The target is an ABM domain-containing protein from Micrococcales. Its binding site spans a helical surface and the adjoining strands and loops.

Target sequence: MKLQILNQTPHATGDNLSSLRKVSHTMIRTILTLQVAPERVRALLGFYETEKILQKSIDMSGAVAGEFAVSTDGSGTILVTALWPDRAAYDAWLANEFRAESNGRMAALLEDDAVGVGQSFEILHEVFGA

Starting binder, a nanobody (VHH): QVQLQESGGGLVQAGGSLRLSCAASGNTSSILAMGWYRQAPGKEREFVAGIAGEATGYADSVKGRFTISRDNAKNTVYLQMNSLKPEDTAVYYCAAEPRNRLRNYWGQGTQVTVSS

Structure prediction before any mutation:
Amino acid sequence: MKLQILNQTPHATGDNLSSLRKVSHTMIRTILTLQVAPERVRALLGFYETEKILQKSIDMSGAVAGEFAVSTDGSGTILVTALWPDRAAYDAWLANEFRAESNGRMAALLEDDAVGVGQSFEILHEVFGA
Amino acid sequence: QVQLQESGGGLVQAGGSLRLSCAASGNTSSILAMGWYRQAPGKEREFVAGIAGEATGYADSVKGRFTISRDNAKNTVYLQMNSLKPEDTAVYYCAAEPRNRLRNYWGQGTQVTVSS
């Protein structure tokens, strides 16, 4: 069964959007939580931007969207998030050569001062703005 | 913690085949992906193949010659290496990427030597 979520028309034809969401595969949200020294946040962002990690997850593995965000409290807590059409797309990214090599360079860049926790979630309920 | 035990390395003539195995033990439920890397003398360690779920990925230099596979019941990953070339000579390392830290777990490595 083919997932069809990102091609929806506006909610004016509501039952079409609802039907597509009910039939589609469960989408996956992934969250990588990193704790780094606050002075390293810009270097890590620079790494993501230079390597184009989020854009490549879209182009190579079918991610829908991705974000690199830092906590507003200045603690150096970072969320790297991505949205995937299904688990298979995320698994293809996990097995991807570019991702594997760039992840190794990221870990080396961060050395002893980073703690990273990766989680994945099935999206069971969502609401969209009009 | 995760422990990785490699086997199957050795000496083989160019054009030959080898199959590497990597058995994972310990907290294997925390593993997101497994794979193989290699390091030739004087070179940096490089990605060879990865597997996550049913998805597989390969370095360009090995596509069509190497196949990664997994036996979920045994928590074991295999690398079938066919049409071996002298430039495939390296120490091959099994790697496991956990979800609960950034750094991989690594095996001790197994030598593959391809003679011409």
């Amino acid at each position: 069964m083919k997932l069809q979520i990102l091609n929806q028309t506006p909610h004016a034809t509501g039952d079409n959007l609802s039907s597509l969401r009910k039939v589609s595969h469960t989408m996956i949200r992934t969250i990588l939580t990193l704790q780094v020294a606050p002075e390293r946040v810009r270097a890590l962002l620079g790494f993501y931007e230079t390597e184009k990690i989020l854009q490549k997850s879209i182009d190579m593995s079918g991610a829908v969207a991705g974000e690199f965000a830092v906590s507003t409290d200045g603690s150096g807590t970072i969320l790297v998030t991505a949205l995937w059409p299904d688990r298979a797309a995320y698994d293809a990214w996990l097995a991807n050569e570019f991702r594997a090599e760039s992840n190794g360079r990221m870990a080396a860049l961060l050395e002893d001062d980073a703690v990273g926790v990766g989680q994945s979630f099935e999206i069971l309920h969502e609401v969209f703005g009009a | 913690q995760v422990q990785l035990q490699e086997s199957g390395g050795g000496l083989v003539q160019a054009g030959g085949s080898l199959r590497l195995s990597c058995a994972a033990s310990g907290n294997t439920s925390s593993i997101l992906a497994m794979g193989w890397y290699r390091q030739a003398p004087g070179k940096e360690r490089e990605f060879v193949a990865g597997i996550a779920g049913e998805a597989t990925g390969y370095a360009d230099s090995v596509k069509g010659r190497f196949t990664i596979s997994r036996d979920n019941a045994k928590n074991t990953v295999y690398l079938q290496m066919n049409s071996l070339k002298p430039e495939d000579t390296a120490v091959y390392y099994c790697a496991a990427e956990p979800r609960n830290r950034l750094r991989n777990y690594w095996g001790q490595g197994t030598q593959v030597t391809v003679s011409s």

Numbering is sequential along each chain and follows no antibody scheme. All structures and effects described here are computed predictions, not measurements.

In the starting design, binder framework residue F47 and CDR2 residues A52 and A55 rest on the helical surface. CDR3 adds salt bridges and backbone hydrogen bonds to the target strand at G116 and G118. Each step mutates the parent, the best binder so far.

## Step 1: E97→D

With E97→D, the binder is predicted to bind the target far less readily. In the parent, this CDR3 glutamate forms a salt bridge with target R99. Aspartate keeps the charge but is one methylene shorter, so it may not reach. The variant has no reliable pose and is dropped.

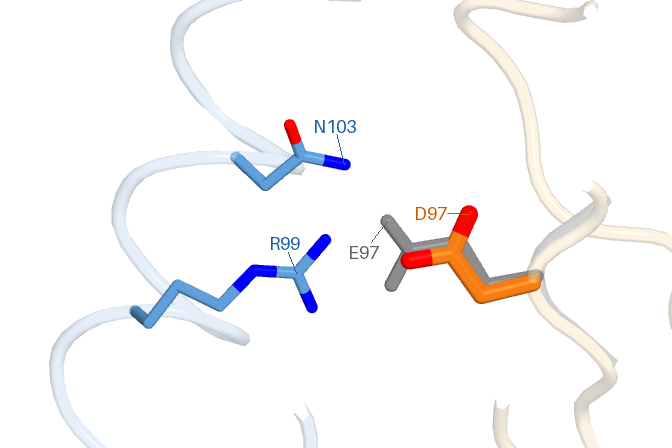
E97→D overlaid on the parent pose, with the old side chain in gray, the new one in orange and target R99 and N103 in blue. The close-ups each come from a single predicted structure, whose polar contacts are dashed; the text counts only contacts that most of the models share.

## Step 2: G57→Y/R103→K

In the G57→Y/R103→K variant, predicted binding is far weaker than in the parent. Binder G57 in CDR2 only grazes target A95, while R103 in CDR3 hydrogen-bonds to the backbone of target E111 and pairs with D112. The variant cannot be placed with confidence, and this step does not separate the two mutations.

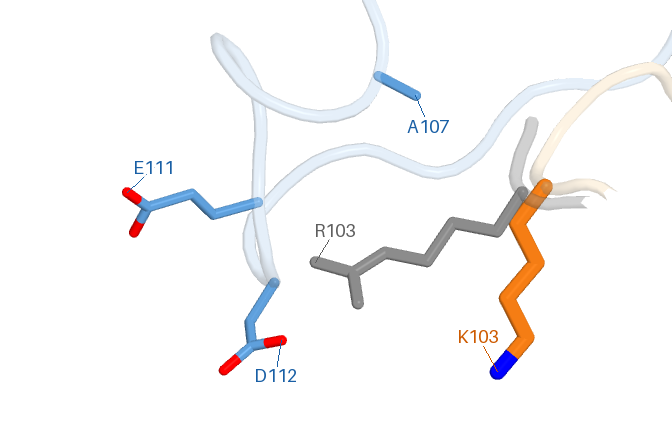
R103→K overlaid on the parent pose beside target A107, E111 and D112.

## Step 3: G50→A/T56→N/L102→A

Once G50→A/T56→N/L102→A is introduced, the modelled interaction weakens sharply. Binder G50 and T56 in CDR2 lie at the fringe of target A95, whereas L102 in CDR3 sits against target L34 and G116. Losing that hydrophobic bulk is a plausible cause, but no dependable complex emerges and the CDR2 mutations may contribute.

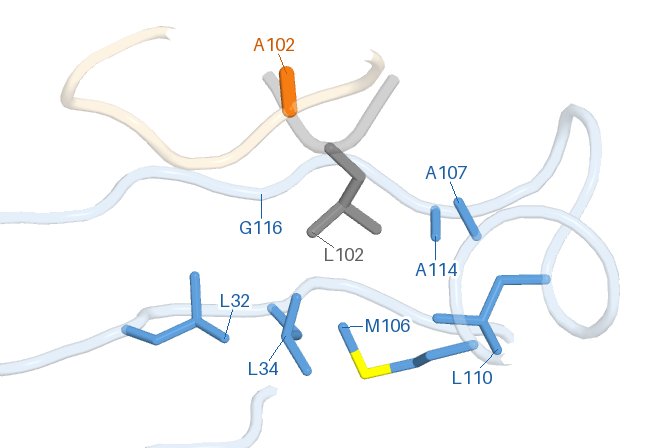
L102→A overlaid on the parent pose among target L32, L34, M106, L110 and G116.

## Step 4: L32→D

The computed binding outlook for L32→D is strongly negative. Binder L32 in CDR1 makes only light contact with target Y90 and L94, yet the variant lacks a convincing pose. A carboxylate probably pays a high price for shedding water beside these largely nonpolar side chains.

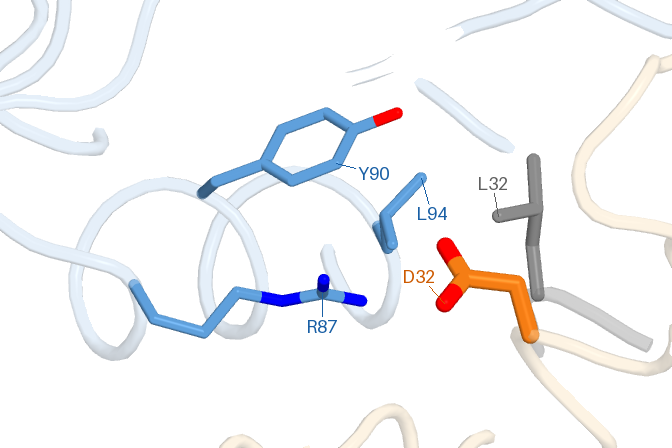
L32→D overlaid on the parent pose near target R87, Y90 and L94.

## Step 5: G53→S/Y58→F/A59→G

Carrying G53→S/Y58→F/A59→G, the binder is expected to bind far less readily. In the parent's CDR2, G53 skims target D91, and Y58 and A59 skim target E97. These slight contacts do not explain why the variant has no reliable pose. Removing one glycine and adding another may alter the loop's shape.

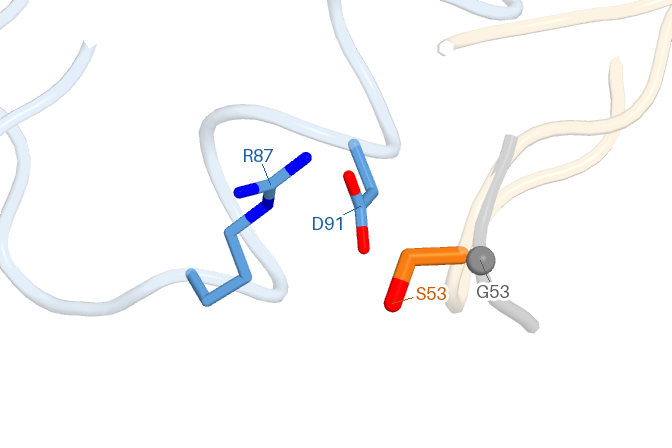
G53→S overlaid on the parent pose near target R87 and D91.

## Step 6: R99→K/L102→F

In the R99→K/L102→F variant, modelled binding is much weaker than in the parent. Binder R99 forms a backbone-to-backbone hydrogen bond with target G118, and binder L102 contacts target L34 and G116. The mutations preserve charge and hydrophobicity, so the new shapes may unsettle CDR3, although the pose is too uncertain to tell.

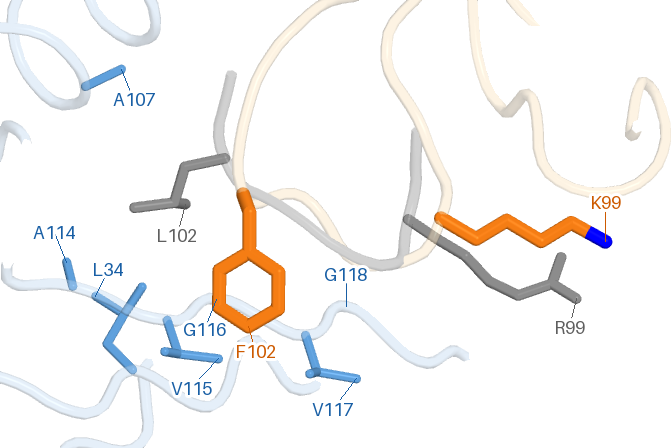
R99→K/L102→F overlaid on the parent pose beside target L34, G116 and G118.

## Step 7: L32→I/R99→K/L102→F

Once L32→I/R99→K/L102→F is introduced, the predicted interaction weakens greatly. This repeats the previous CDR3 pair and adds a β-branched residue in CDR1, where leucine brushes target Y90 and L94. Isoleucine does not restore a credible complex, and the starting design remains the parent.

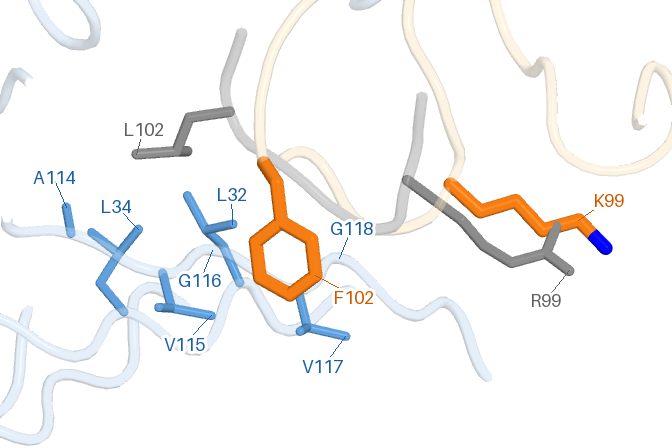
R99→K and L102→F of the triple variant overlaid on the parent pose near target L32, L34, G116 and G118.

## Step 8: A33→V/G57→Y/N100→G

For A33→V/G57→Y/N100→G, the predicted binding outlook is positive. Two marginal contacts fill out: binder V33 in CDR1 presses on target L94, and binder Y57 lies across target A95, N96 and E97. In CDR3, G100 only grazes target G116, as the asparagine does.

Elsewhere, binder L32 settles against target L94, binder D60 is no longer near the like-charged target E97, and binder F47 loses its backbone hydrogen bond to target E101. Fuller packing probably explains the gain, though no single mutation can be credited. This variant becomes the parent.

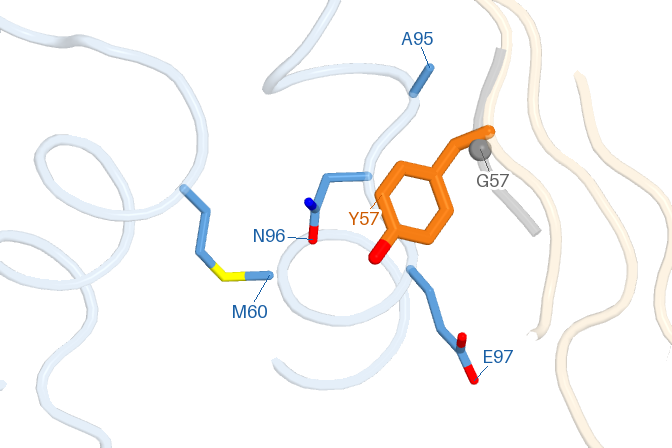
G57→Y beside target M60, A95, N96 and E97.

## Step 9: Y57→H

With Y57→H, the binder is predicted to bind about as before. Histidine covers the same target residues, A95 to E97, and adds a hydrogen bond to the target E97 backbone. Binder R99 loses its bond to target G118, and binder L102 its contact with target G116, which may offset that addition. Tyrosine is retained.

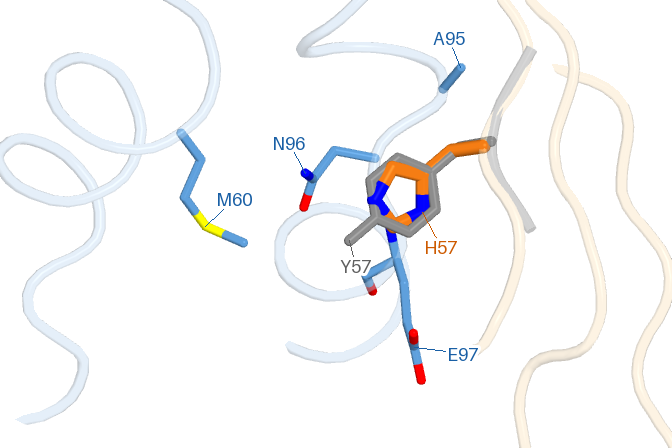
Y57→H beside target M60, A95, N96 and E97.

## Step 10: L32→I/V33→F/E97→D

In the L32→I/V33→F/E97→D variant, computed binding is far weaker than in the parent. Binder L32 and V33 both rest on target L94, where phenylalanine may be too large. Shortening binder E97 again puts the salt bridge to target R99 at risk and, given step 1, could suffice. No trustworthy pose is available to distinguish these causes.

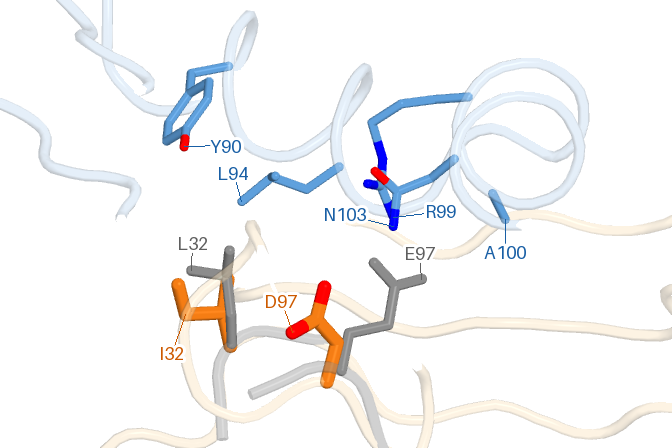
L32→I and E97→D overlaid on the parent pose near target Y90, L94, R99 and N103.

## Step 11: A59→T

Once A59→T is introduced, the predicted interaction strengthens. The CDR2 alanine scarcely reaches target E97, whereas threonine supplies a hydroxyl and hydrogen-bonds to it. That bond is the likely source of the gain, which comes despite binder L102 losing contact with target G116. This variant becomes the parent.

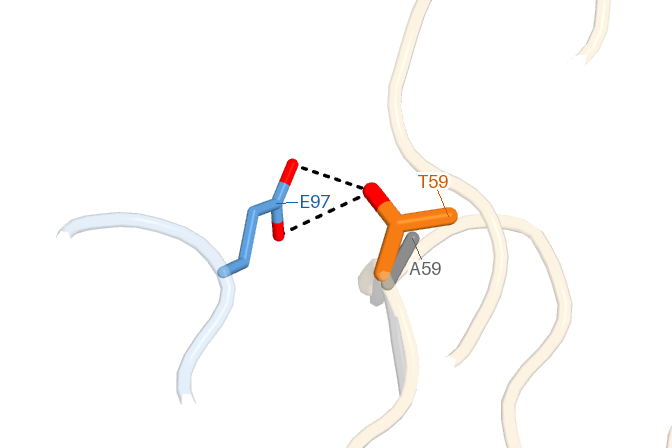
A59→T beside target E97.

## Step 12: R99→K

The modelled binding outlook for R99→K is roughly neutral. The backbone hydrogen bond to target G118 gives way to glancing contacts with target G116, V117 and G118. Neither that bond nor the arginine side chain appears essential in this parent, which keeps R99.

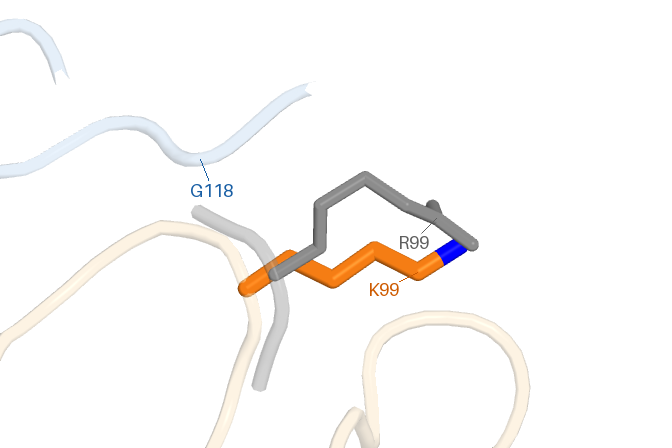
R99→K beside target G118.

## Step 13: Y58→S/T59→S

Bearing Y58→S/T59→S, the binder is expected to bind much as before. Binder position 58 loses its faint contact with target E97, and position 59 trades its hydrogen bond to that residue for a light touch. Binder F47 also stops packing against target E101. The contacts do not explain why these losses cost so little. The parent is unchanged.

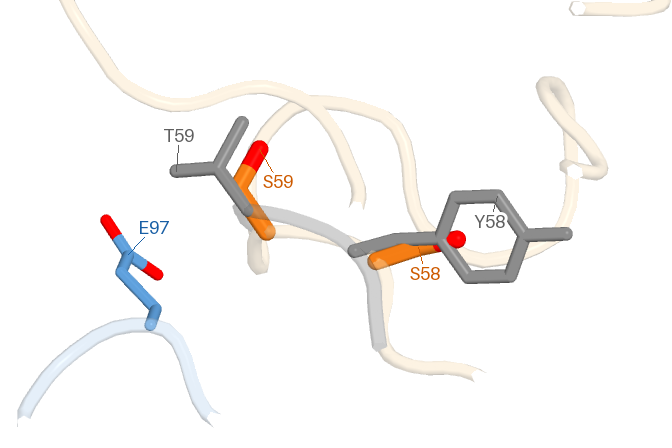
Y58→S/T59→S beside target E97.

## Step 14: A55→V/E97→W/R103→Y

In the A55→V/E97→W/R103→Y variant, predicted binding is much weaker than in the parent. There, binder A55 fits against target D91 and A92, binder E97 bonds to target R99 and N103, and binder R103 lies on target D112 while pairing with D113. Neutral aromatics cannot form either salt bridge, and valine may crowd the helix. Any of these could account for the lack of a reliable pose.

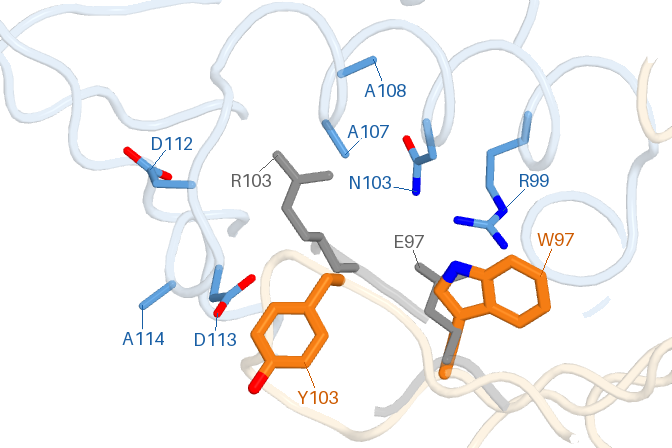
E97→W and R103→Y overlaid on the parent pose near target R99, N103, D112 and D113.

## Step 15: L102→F

Once L102→F is introduced, the modelled interaction persists essentially unaltered. Leucine contacts target M106, A107 and V115, while phenylalanine reaches target L32, L34, M106, A107, L110 and A114. This hydrophobic patch accepts the ring without clear benefit, so leucine stays. R99→K and L102→F are thus each tolerated in this parent, suggesting that step 6 reflects their combination or the earlier background.

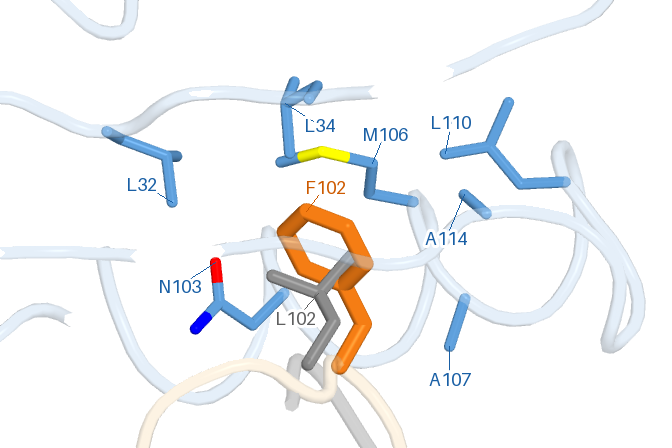
L102→F among target L32, L34, M106, A107, L110 and A114.

## Step 16: G100→S/R103→K

For G100→S/R103→K, the computed binding outlook is positive. Binder S100 sits against target G116, which glycine only brushes. Binder K103 forms a salt bridge with target D112, replacing the arginine's bridge to D113. Either change may underlie the gain, which comes even though binder R101 now lies near the like-charged target R99. Both mutations are kept.

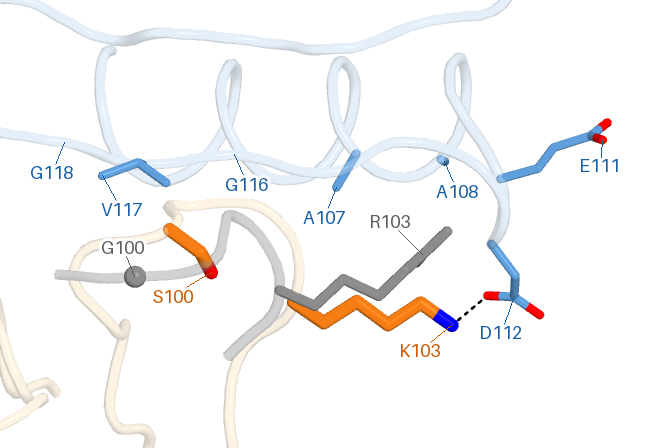
G100→S/R103→K beside target E111, D112, G116 and V117.

## Final design and target preferences

The best design is the step 16 variant, which carries A33→V/G57→Y/A59→T/N100→S/R103→K. It has a confidently modelled interface and is predicted to bind far better than the starting design.

Final sequence: QVQLQESGGGLVQAGGSLRLSCAASGNTSSILVMGWYRQAPGKEREFVAGIAGEATYYTDSVKGRFTISRDNAKNTVYLQMNSLKPEDTAVYYCAAEPRSRLKNYWGQGTQVTVSS

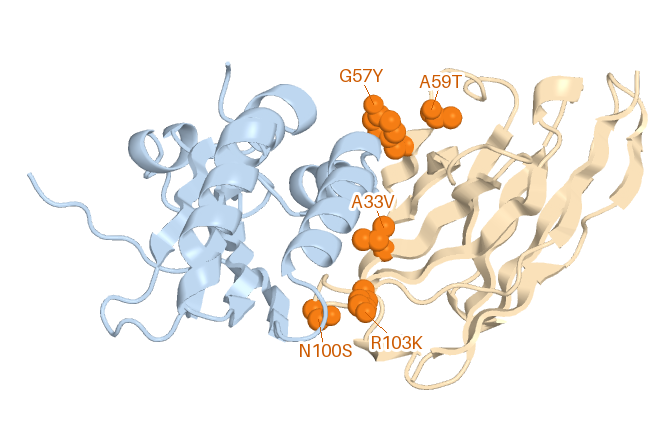
The final complex, with the target in pale blue, the binder in pale orange and side chains that differ from the start as orange spheres.

On the helical surface, the predictions favor aliphatic binder residues, L32 and V33, against target L94, with small A52 and A55 near target D91 and framework F47 over target E97 to E101. A ring at binder position 57, tyrosine or histidine, covers target A95 to E97. A small hydroxyl-bearing residue suits binder position 59, although its hydrogen bond may be dispensable.

In CDR3, they favor glutamate at 97 facing target R99, a large hydrophobic residue at 102, and a positive charge at 103 near target D112, best as lysine together with serine at 100.

They disfavor aspartate at binder position 32, and every variant that replaces binder E97 or trims L102 to alanine fares far worse. Context also matters: G57→Y/R103→K sharply weakens predicted binding in the starting design, yet both mutations belong to the final one.